Mutating a nanobody against a Nitrospirota protein

Target sequence: MWKRIKNNFDSGIGRIKWFSSILSERMKIEFSVIKLVSDRDKKEKERAEKLRLIGERVFELKEQQDKNVLKDKVIAGSISEIEKLNAEIEDINKKVSEVSKVEG

Starting nanobody (VHH): QVQLVESGGGLVQAGGSLRLSCAASGSISSINIMGWYRQAPGKQRELVAAIFRGGTGGYADSVKGRFTISRDNAKNTVYLQMNSLKPGDTAVYYCNLVQAGGGDVEYYWGQGTQVTVSS

The two are predicted to dock like this:
């Protein structure tokens, strides 16, 4: 994990000379949090887009009186993806909490 | 986006002090790292000090006890107080911000400010 995080950091900001193991360990933790938060933000945007699609599809179906909107393929698929995203976001939140406790 | 503007560099005699400032403007995430890096001629850029979530600072061994990093969140400004300066501290000092963007990690650099320590 540290080598991968350090390599990603060097790629993002150029090559950096690393002297202190204490500073390096703290930077590893802080980068892990930033990366996790970035990943969560991406999943939150995906979740919002799925909610938008559900709303748009319900609006398209508003004139169909006997339609069960929950059986519509777009709506059912979007609900399934939201449930997956909710689980992934919760897992990230747990990881952020675990990393924060380790830094103490 | 984010812009970083450094100030406070200059020429100082060994044993002297300087205070660097870096003002950040634009779309700044609450989850970020700000820090100071330096690059001397012919050397790689090196991390000098960083300020983390919650205001805790970290320092390279070569500057511990002499340099202090601090942050004014209301002004989005980070400071580096440099005391007991040595000729080996001569470098261009760069401010850096790393933050959680909307799905990506974002990296920003200032233009650099020259610090020259004469013996």
């Amino acid at each position: 994990m540290w080598k991968r995080i350090k390599n990603n950091f060097d790629s993002g900001i150029g090559r950096i000379k690393w002297f202190s193991s204490i500073l390096s360990e703290r930077m590893k933790i802080e980068f892990s949090v930033i990366k996790l938060v970035s990943d969560r933000d991406k999943k939150e945007k995906e979740r919002a887009e799925k909610l938008r699609l559900i709303g748009e599809r319900v609006f398209e179906l508003k004139e169909q009186q006997d339609k069960n909107v929950l059986k519509d393929k777009v709506i059912a698929g979007s609900i399934s993806e939201i449930e997956k995203l909710n689980a992934e976001i919760e897992d990230i939140n747990k990881k952020v909490s675990e990393v924060s406790k380790v830094e103490g | 986006q984010v812009q970083l503007v450094e100030s406070g560099g200059g020429l100082v005699q060994a044993g002297g002090s300087l205070r660097l400032s870096c003002a950040a403007s634009g779309s700044i995430s609450s989850i970020n790292i700000m820090g100071w890096y330096r690059q001397a001629p012919g050397k790689q850029r090196e991390l000098v000090a960083a300020i983390f979530r919650g205001g805790t600072g970290g320092y390279a061994d070569s500057v511990k006890g002499r340099f202090t990093i601090s942050r004014d969140n209301a002004k989005n400004t980070v400071y580096l107080q440099m005391n007991s300066l040595k000729p080996g501290d001569t470098a261009v000092y760069y401010c850096n911000l790393v933050q959680a963007g909307g799905g990506d990690v974002e990296y920003y650099w200032g233009q650099g400010t020259q610090v020259t320590v004469s013996s």

The target is a serine-tRNA synthetase type 1 N-terminal domain-containing protein from Nitrospirota, possibly just one domain of it. The site is mostly helical, with hydrophobic target residues such as F19, M27, F31, I34 and V37 alongside polar ones such as R26, E30, S38 and K45. Both chains are numbered sequentially, with no antibody numbering scheme.

All structures and binding outcomes here are computational predictions, not experimental measurements. Every mutation is in the nanobody, and each trial is compared with the incumbent, the best design up to that point.

Trial 1. G103T+V105I alters CDR3, where G103 grazes target S38, D41 and K42, and V105 rests on target I34 and K35. The variant is far inferior by the score, and no reliable pose emerges. Both mutations add bulk that may crowd the helix, and either could be responsible.

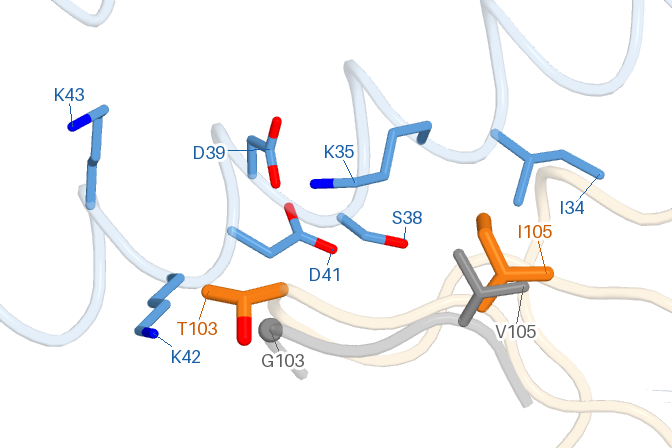
G103T+V105I overlaid on the earlier pose near target I34, K35 and S38, with old side chains gray, new ones orange and target residues blue. The close-ups each come from a single predicted structure, whose polar contacts are dashed; some don't hold up in repeat predictions, and the text doesn't count them.

Trial 2. Y107I replaces a CDR3 tyrosine lying against target G12 and I13. By the score it is far inferior, and the model cannot place it confidently. This pose may need the ring's reach and flat surface.

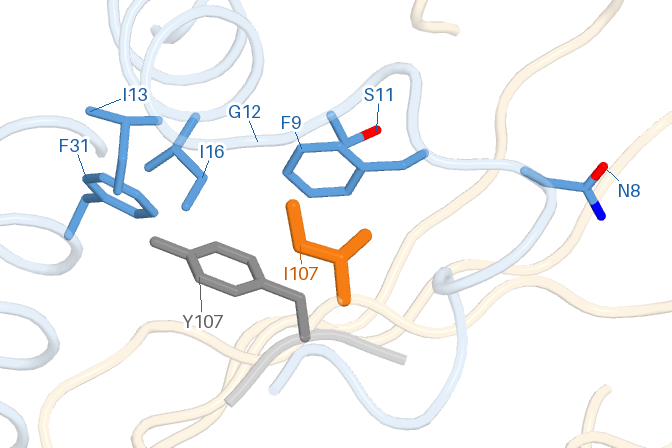
Y107I beside target G12, I13 and I16.

Trial 3. I31Y enlarges a CDR1 residue that only brushes target V33, I34 and V37. It is superior by the score and becomes the incumbent. Y31 settles against target V33 and V37, and nanobody G101 gains a backbone hydrogen bond to target S38. The ring probably covers the two valines better than isoleucine can.

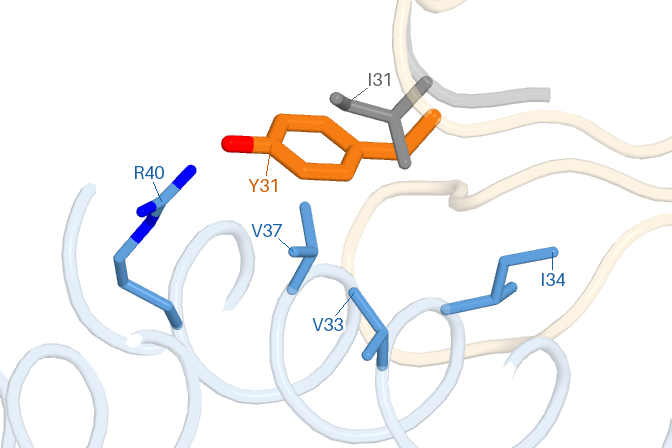
I31Y with target V33, I34, V37 and R40.

Trial 4. A100Q changes a CDR3 alanine that sits on target V37. The result is far inferior by the score, with no dependable pose. A spot suited to a methyl group may lack room for glutamine.

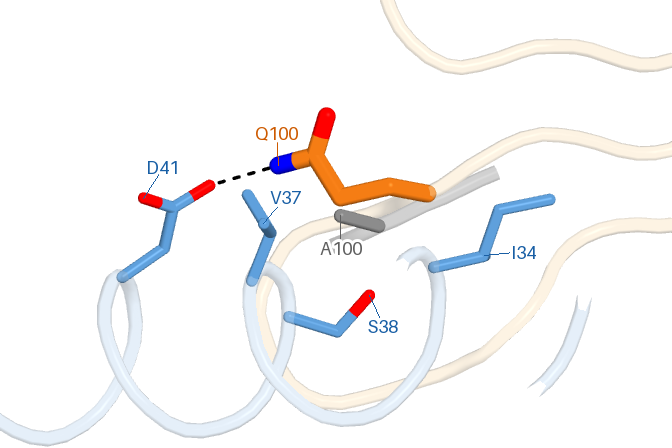
A100Q near target I34, V37 and S38.

Trial 5. Y31S+F52N+A100L spans all three CDRs: Y31 covers target V33 and V37, F52 lies on target R26, M27 and E30, and A100 meets target V37. The score rates it far inferior, and its placement is uncertain. Losing nonpolar contact at 31 or 52, or crowding position 100, could explain this.

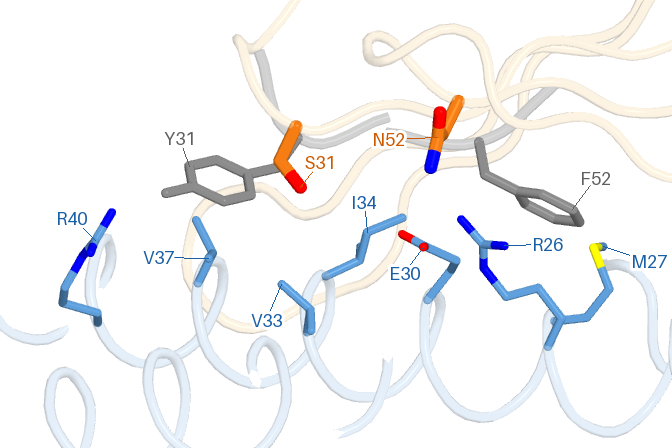
Y31S and F52N overlaid on the earlier pose, near target R26, E30, V33 and V37.

Trial 6. I33M+G54D+G58E modifies CDR1 and CDR2. I33 contacts target M27, E30 and I34, G54 has no consistent partner, and G58 skims target L23. This variant is superior by the score, and all three mutations carry forward. M33 reaches target F19 and M27, D54 forms a salt bridge with target R26, and E58 hydrogen-bonds to target S24.

The pose also moves. Nanobody Y37 trades target I16 for I22, while nanobody A50 and V98 pick up target M27 and F19 respectively. Nanobody R45 loses its backbone bond to target K17, and nanobody L47 leaves target L23. The new polar pairs and flexible methionine all plausibly help, though their contributions cannot be separated.

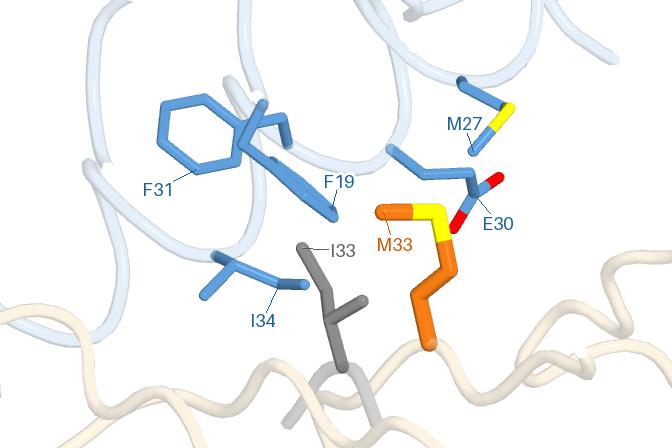
I33M among target F19, M27, E30, F31 and I34.

Trial 7. Y31I+M33I restores the original CDR1, replacing Y31 on target V33 and V37 and M33 on target F19 and M27. It proves inferior by the score. I31 now touches target I34 and V37, and I33 touches target E30, F31 and I34. The pose shifts, giving nanobody T56 a hydrogen bond to target R26 but pulling nanobody Y37 off target I22 and L47 off target M27. The longer CDR1 side chains, taken together, seem to seat the nanobody better.

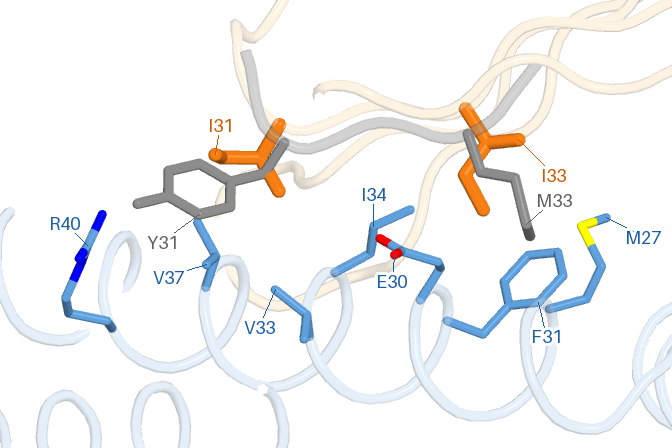
Y31I+M33I along target M27, E30, F31, I34 and V37.

Trial 8. F52L removes the CDR2 ring from target R26, M27 and E30. The score is about level, so the incumbent stays. L52 keeps all three partners, while nanobody M33 adds target E30 and nanobody E58 adds target R26 and M27. Nonpolar contact appears sufficient here, without aromaticity.

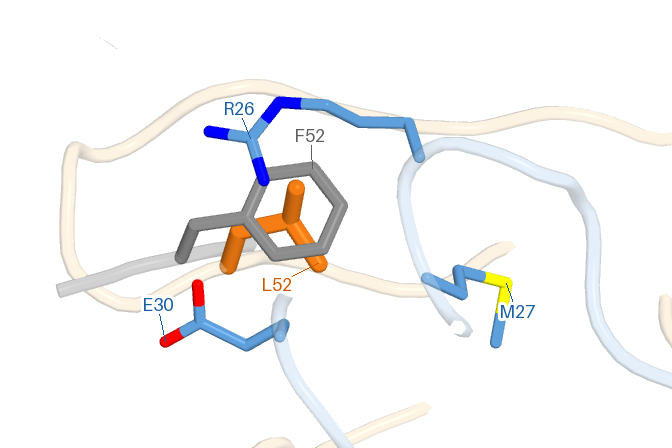
F52L against target R26, M27 and E30.

Trial 9. N32I+D54Y changes a CDR1 asparagine in faint contact with target I34 and the aspartate paired with target R26. By the score, the pair is far inferior, and no convincing complex forms. Tyrosine cannot keep the salt bridge, a plausible cause, although N32I might also disturb CDR1.

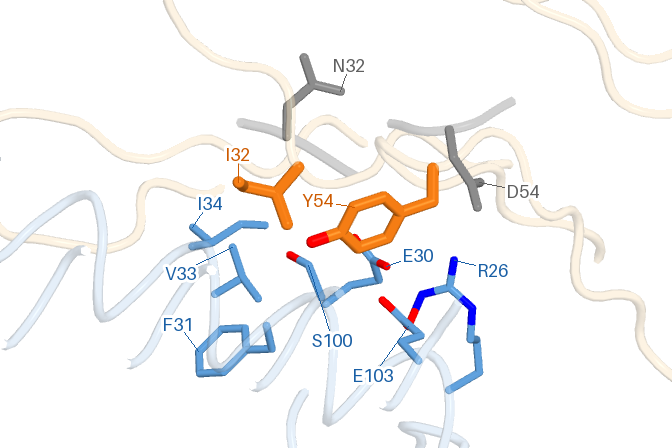
N32I+D54Y overlaid on the earlier pose, near target R26, E30 and I34.

Trial 10. In E58Y+D104Y+Y107L, the outgoing E58 bonds to target S24, D104 has a backbone bond to target S38, and Y107 by now lies on target F19 and F31. The variant comes out far inferior by the score, lacking a trustworthy pose. Swapping two acids for large rings may disrupt the polar contacts, but no single mutation can be blamed.

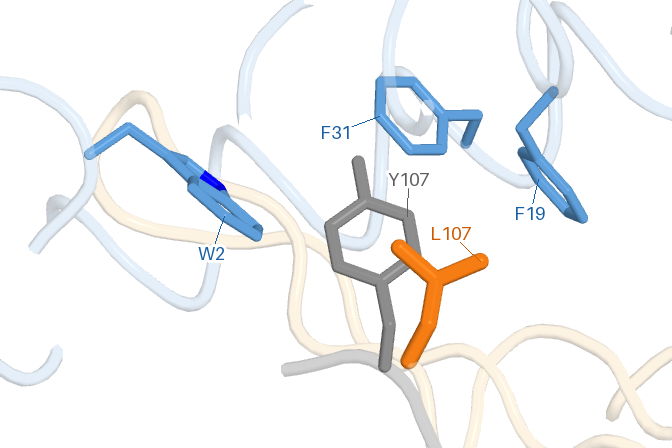
Y107L overlaid on the earlier pose, with target W2, F19 and F31.

Trial 11. Y31F takes the hydroxyl off the ring covering target V33 and V37. It is roughly equal by the score and is not adopted. F31 of the nanobody keeps both valines, though nanobody Y37 loses target I22. This suggests that the ring does the work at position 31.

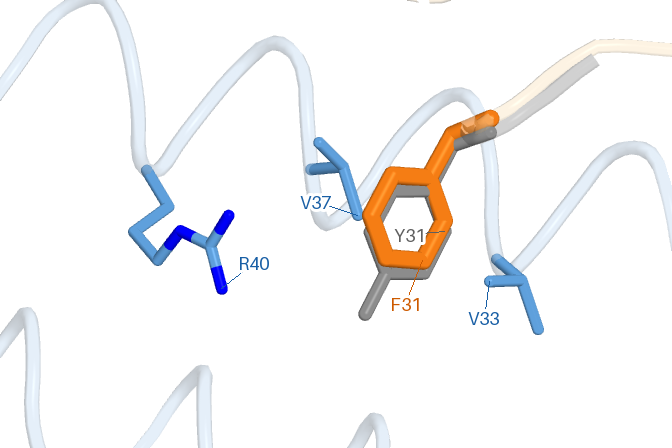
Y31F beside target V33, V37 and R40.

Trial 12. G101F puts a ring on the CDR3 glycine whose backbone bonds to target S38. The score marks it far inferior. F101 finds no lasting contact, the pose moves, and nanobody G103 takes up a backbone bond to target S38. The loop may depend on glycine's conformational freedom to lie along the helix.

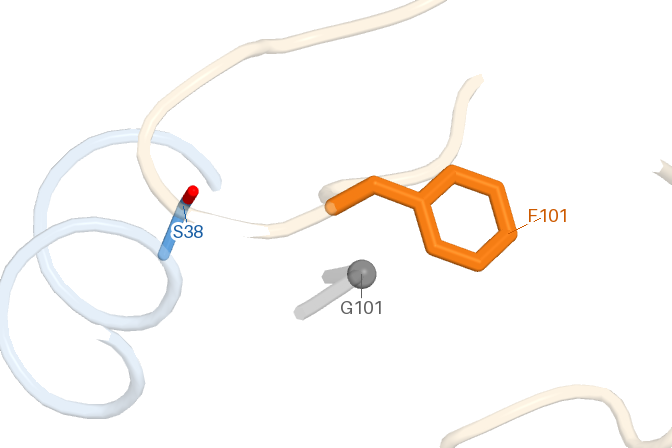
G101F near target S38.

Trial 13. Q99F replaces a CDR3 glutamine that hardly reaches target I34 and S38. It is far inferior by the score, without a credible pose. So little prior contact does not explain the loss, which might reflect a change in loop shape.

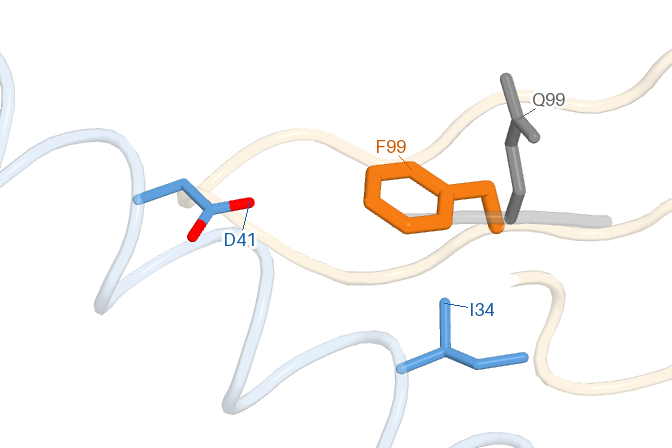
Q99F overlaid on the earlier pose, near target I34 and D41.

Trial 14. Y31G+G101S changes the ring on target V33 and V37 and the glycine bonded to target S38. Far inferior by the score, this variant cannot be positioned with confidence. Uncovering the valines and restricting CDR3 are both plausible costs.

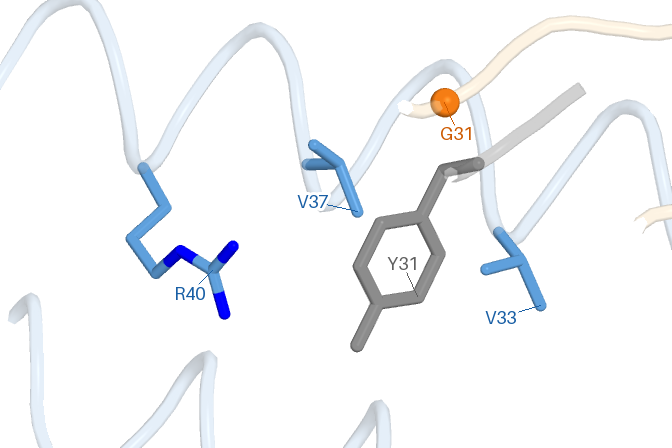
Y31G with target V33, V37 and R40.

Trial 15. Y31F+G103N again alters the ring over target V33 and V37, along with a glycine that shares a backbone-to-backbone hydrogen bond with target S38. The combination is far inferior by the score, and no firm pose results. Since Y31F alone is neutral, G103N is the likely cause, perhaps because this close approach leaves no space for a side chain.

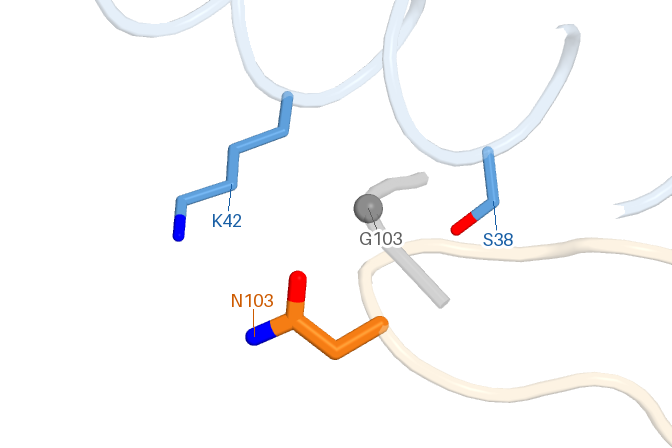
G103N near target S38 and K42.

Trial 16. F52L+Y107I replaces F52, on target R26, M27 and E30, and Y107, on target F19 and F31. The pair is superior by the score and becomes the incumbent. L52 holds target R26 and E30, and I107 holds target F19. Nanobody N96 also reaches target F19, and nanobody E58 adds target R26 and M27.

F52L alone is neutral, so the gain appears to come from Y107I, alone or in combination. Its surroundings have changed since trial 2: position 107 now faces target F19 rather than G12 and I13, and a compact side chain may let its neighbors close in.

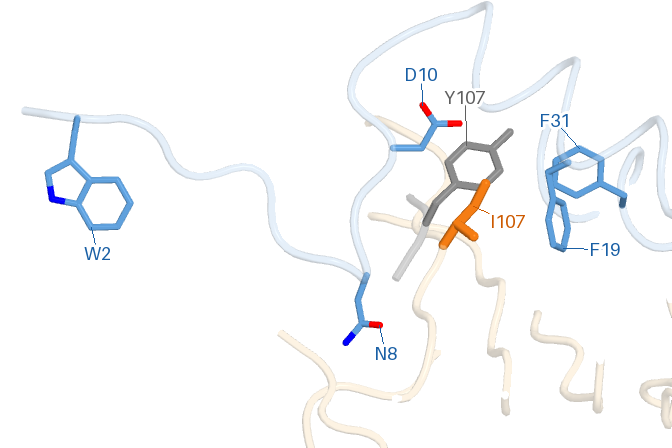
Y107I with target W2, F19 and F31.

Trial 17. L52V+V98W shortens the residue on target R26 and E30 and enlarges a CDR3 valine nestled among target F19, F31 and I34. By the score it is inferior. V52 keeps its partners, while W98 contacts target I22, L23 and F31. Nanobody N96 and I107 both lose target F19, and nanobody G102 loses its backbone bond to target K45. Tryptophan may be displacing CDR3, though L52V could contribute.

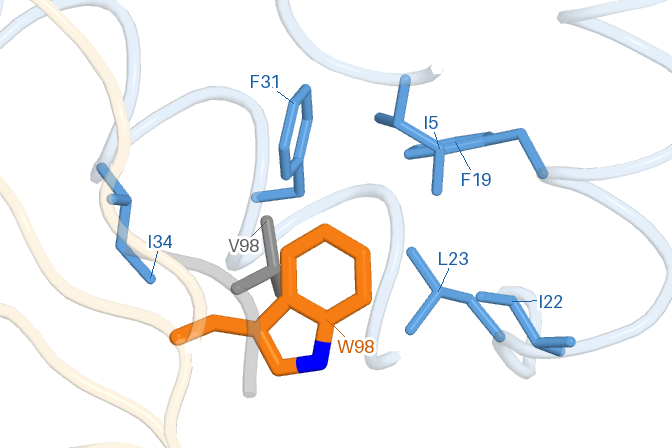
V98W among target F19, I22, L23, F31 and I34.

Trial 18. L52I+D104S changes the leucine on target R26 and E30 and an aspartate that now only skims target S38. The score is essentially unchanged, and the incumbent stands. I52 keeps both partners, and S104 makes a backbone bond to target S38. Neither leucine's exact shape nor the charge at 104 seems essential.

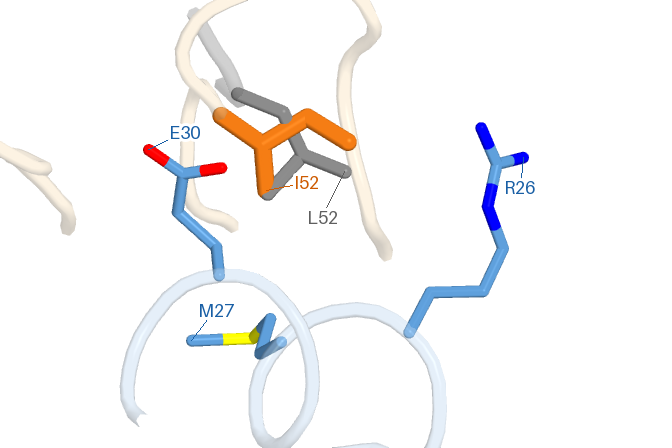
L52I beside target R26, M27 and E30.

The best design overall comes from trial 16 and carries I31Y+I33M+F52L+G54D+G58E+Y107I. It is far superior to the start by the score, with moderate confidence in its predicted interface.

Final nanobody: QVQLVESGGGLVQAGGSLRLSCAASGSISSYNMMGWYRQAPGKQRELVAAILRDGTGEYADSVKGRFTISRDNAKNTVYLQMNSLKPGDTAVYYCNLVQAGGGDVEIYWGQGTQVTVSS

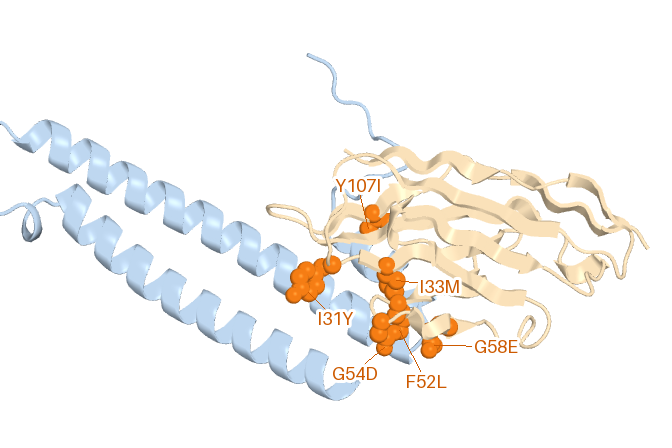
The final complex, with the target pale blue, the nanobody pale orange and side chains that differ from the start as orange spheres.

For this target, the predictions favor well-fitted hydrophobic cover with acidic residues at one edge. Nanobody position 31 suits an aromatic ring over target V33 and V37. M33 and a medium-to-large nonpolar residue at 52 cover target M27, E30 and R26, supported by nanobody L47 and A50 on target M27. Nanobody D54 and E58, introduced together with M33, supply partners for target R26 and S24. Compact V98 and I107 join nanobody N96 and W109 around target F19, although I107 is favored only in the later pose.

The predictions also favor leaving the CDR3 tip small, with A100 on target V37 and glycines at 101 to 103, where the backbone bonds to target S38 and K45. They argue against added bulk from 98 to 103, even where contact looks slight. Variants that strip the ring from 31 or swap the acids at 54 or 58 for tyrosine also fare poorly, though always alongside other mutations.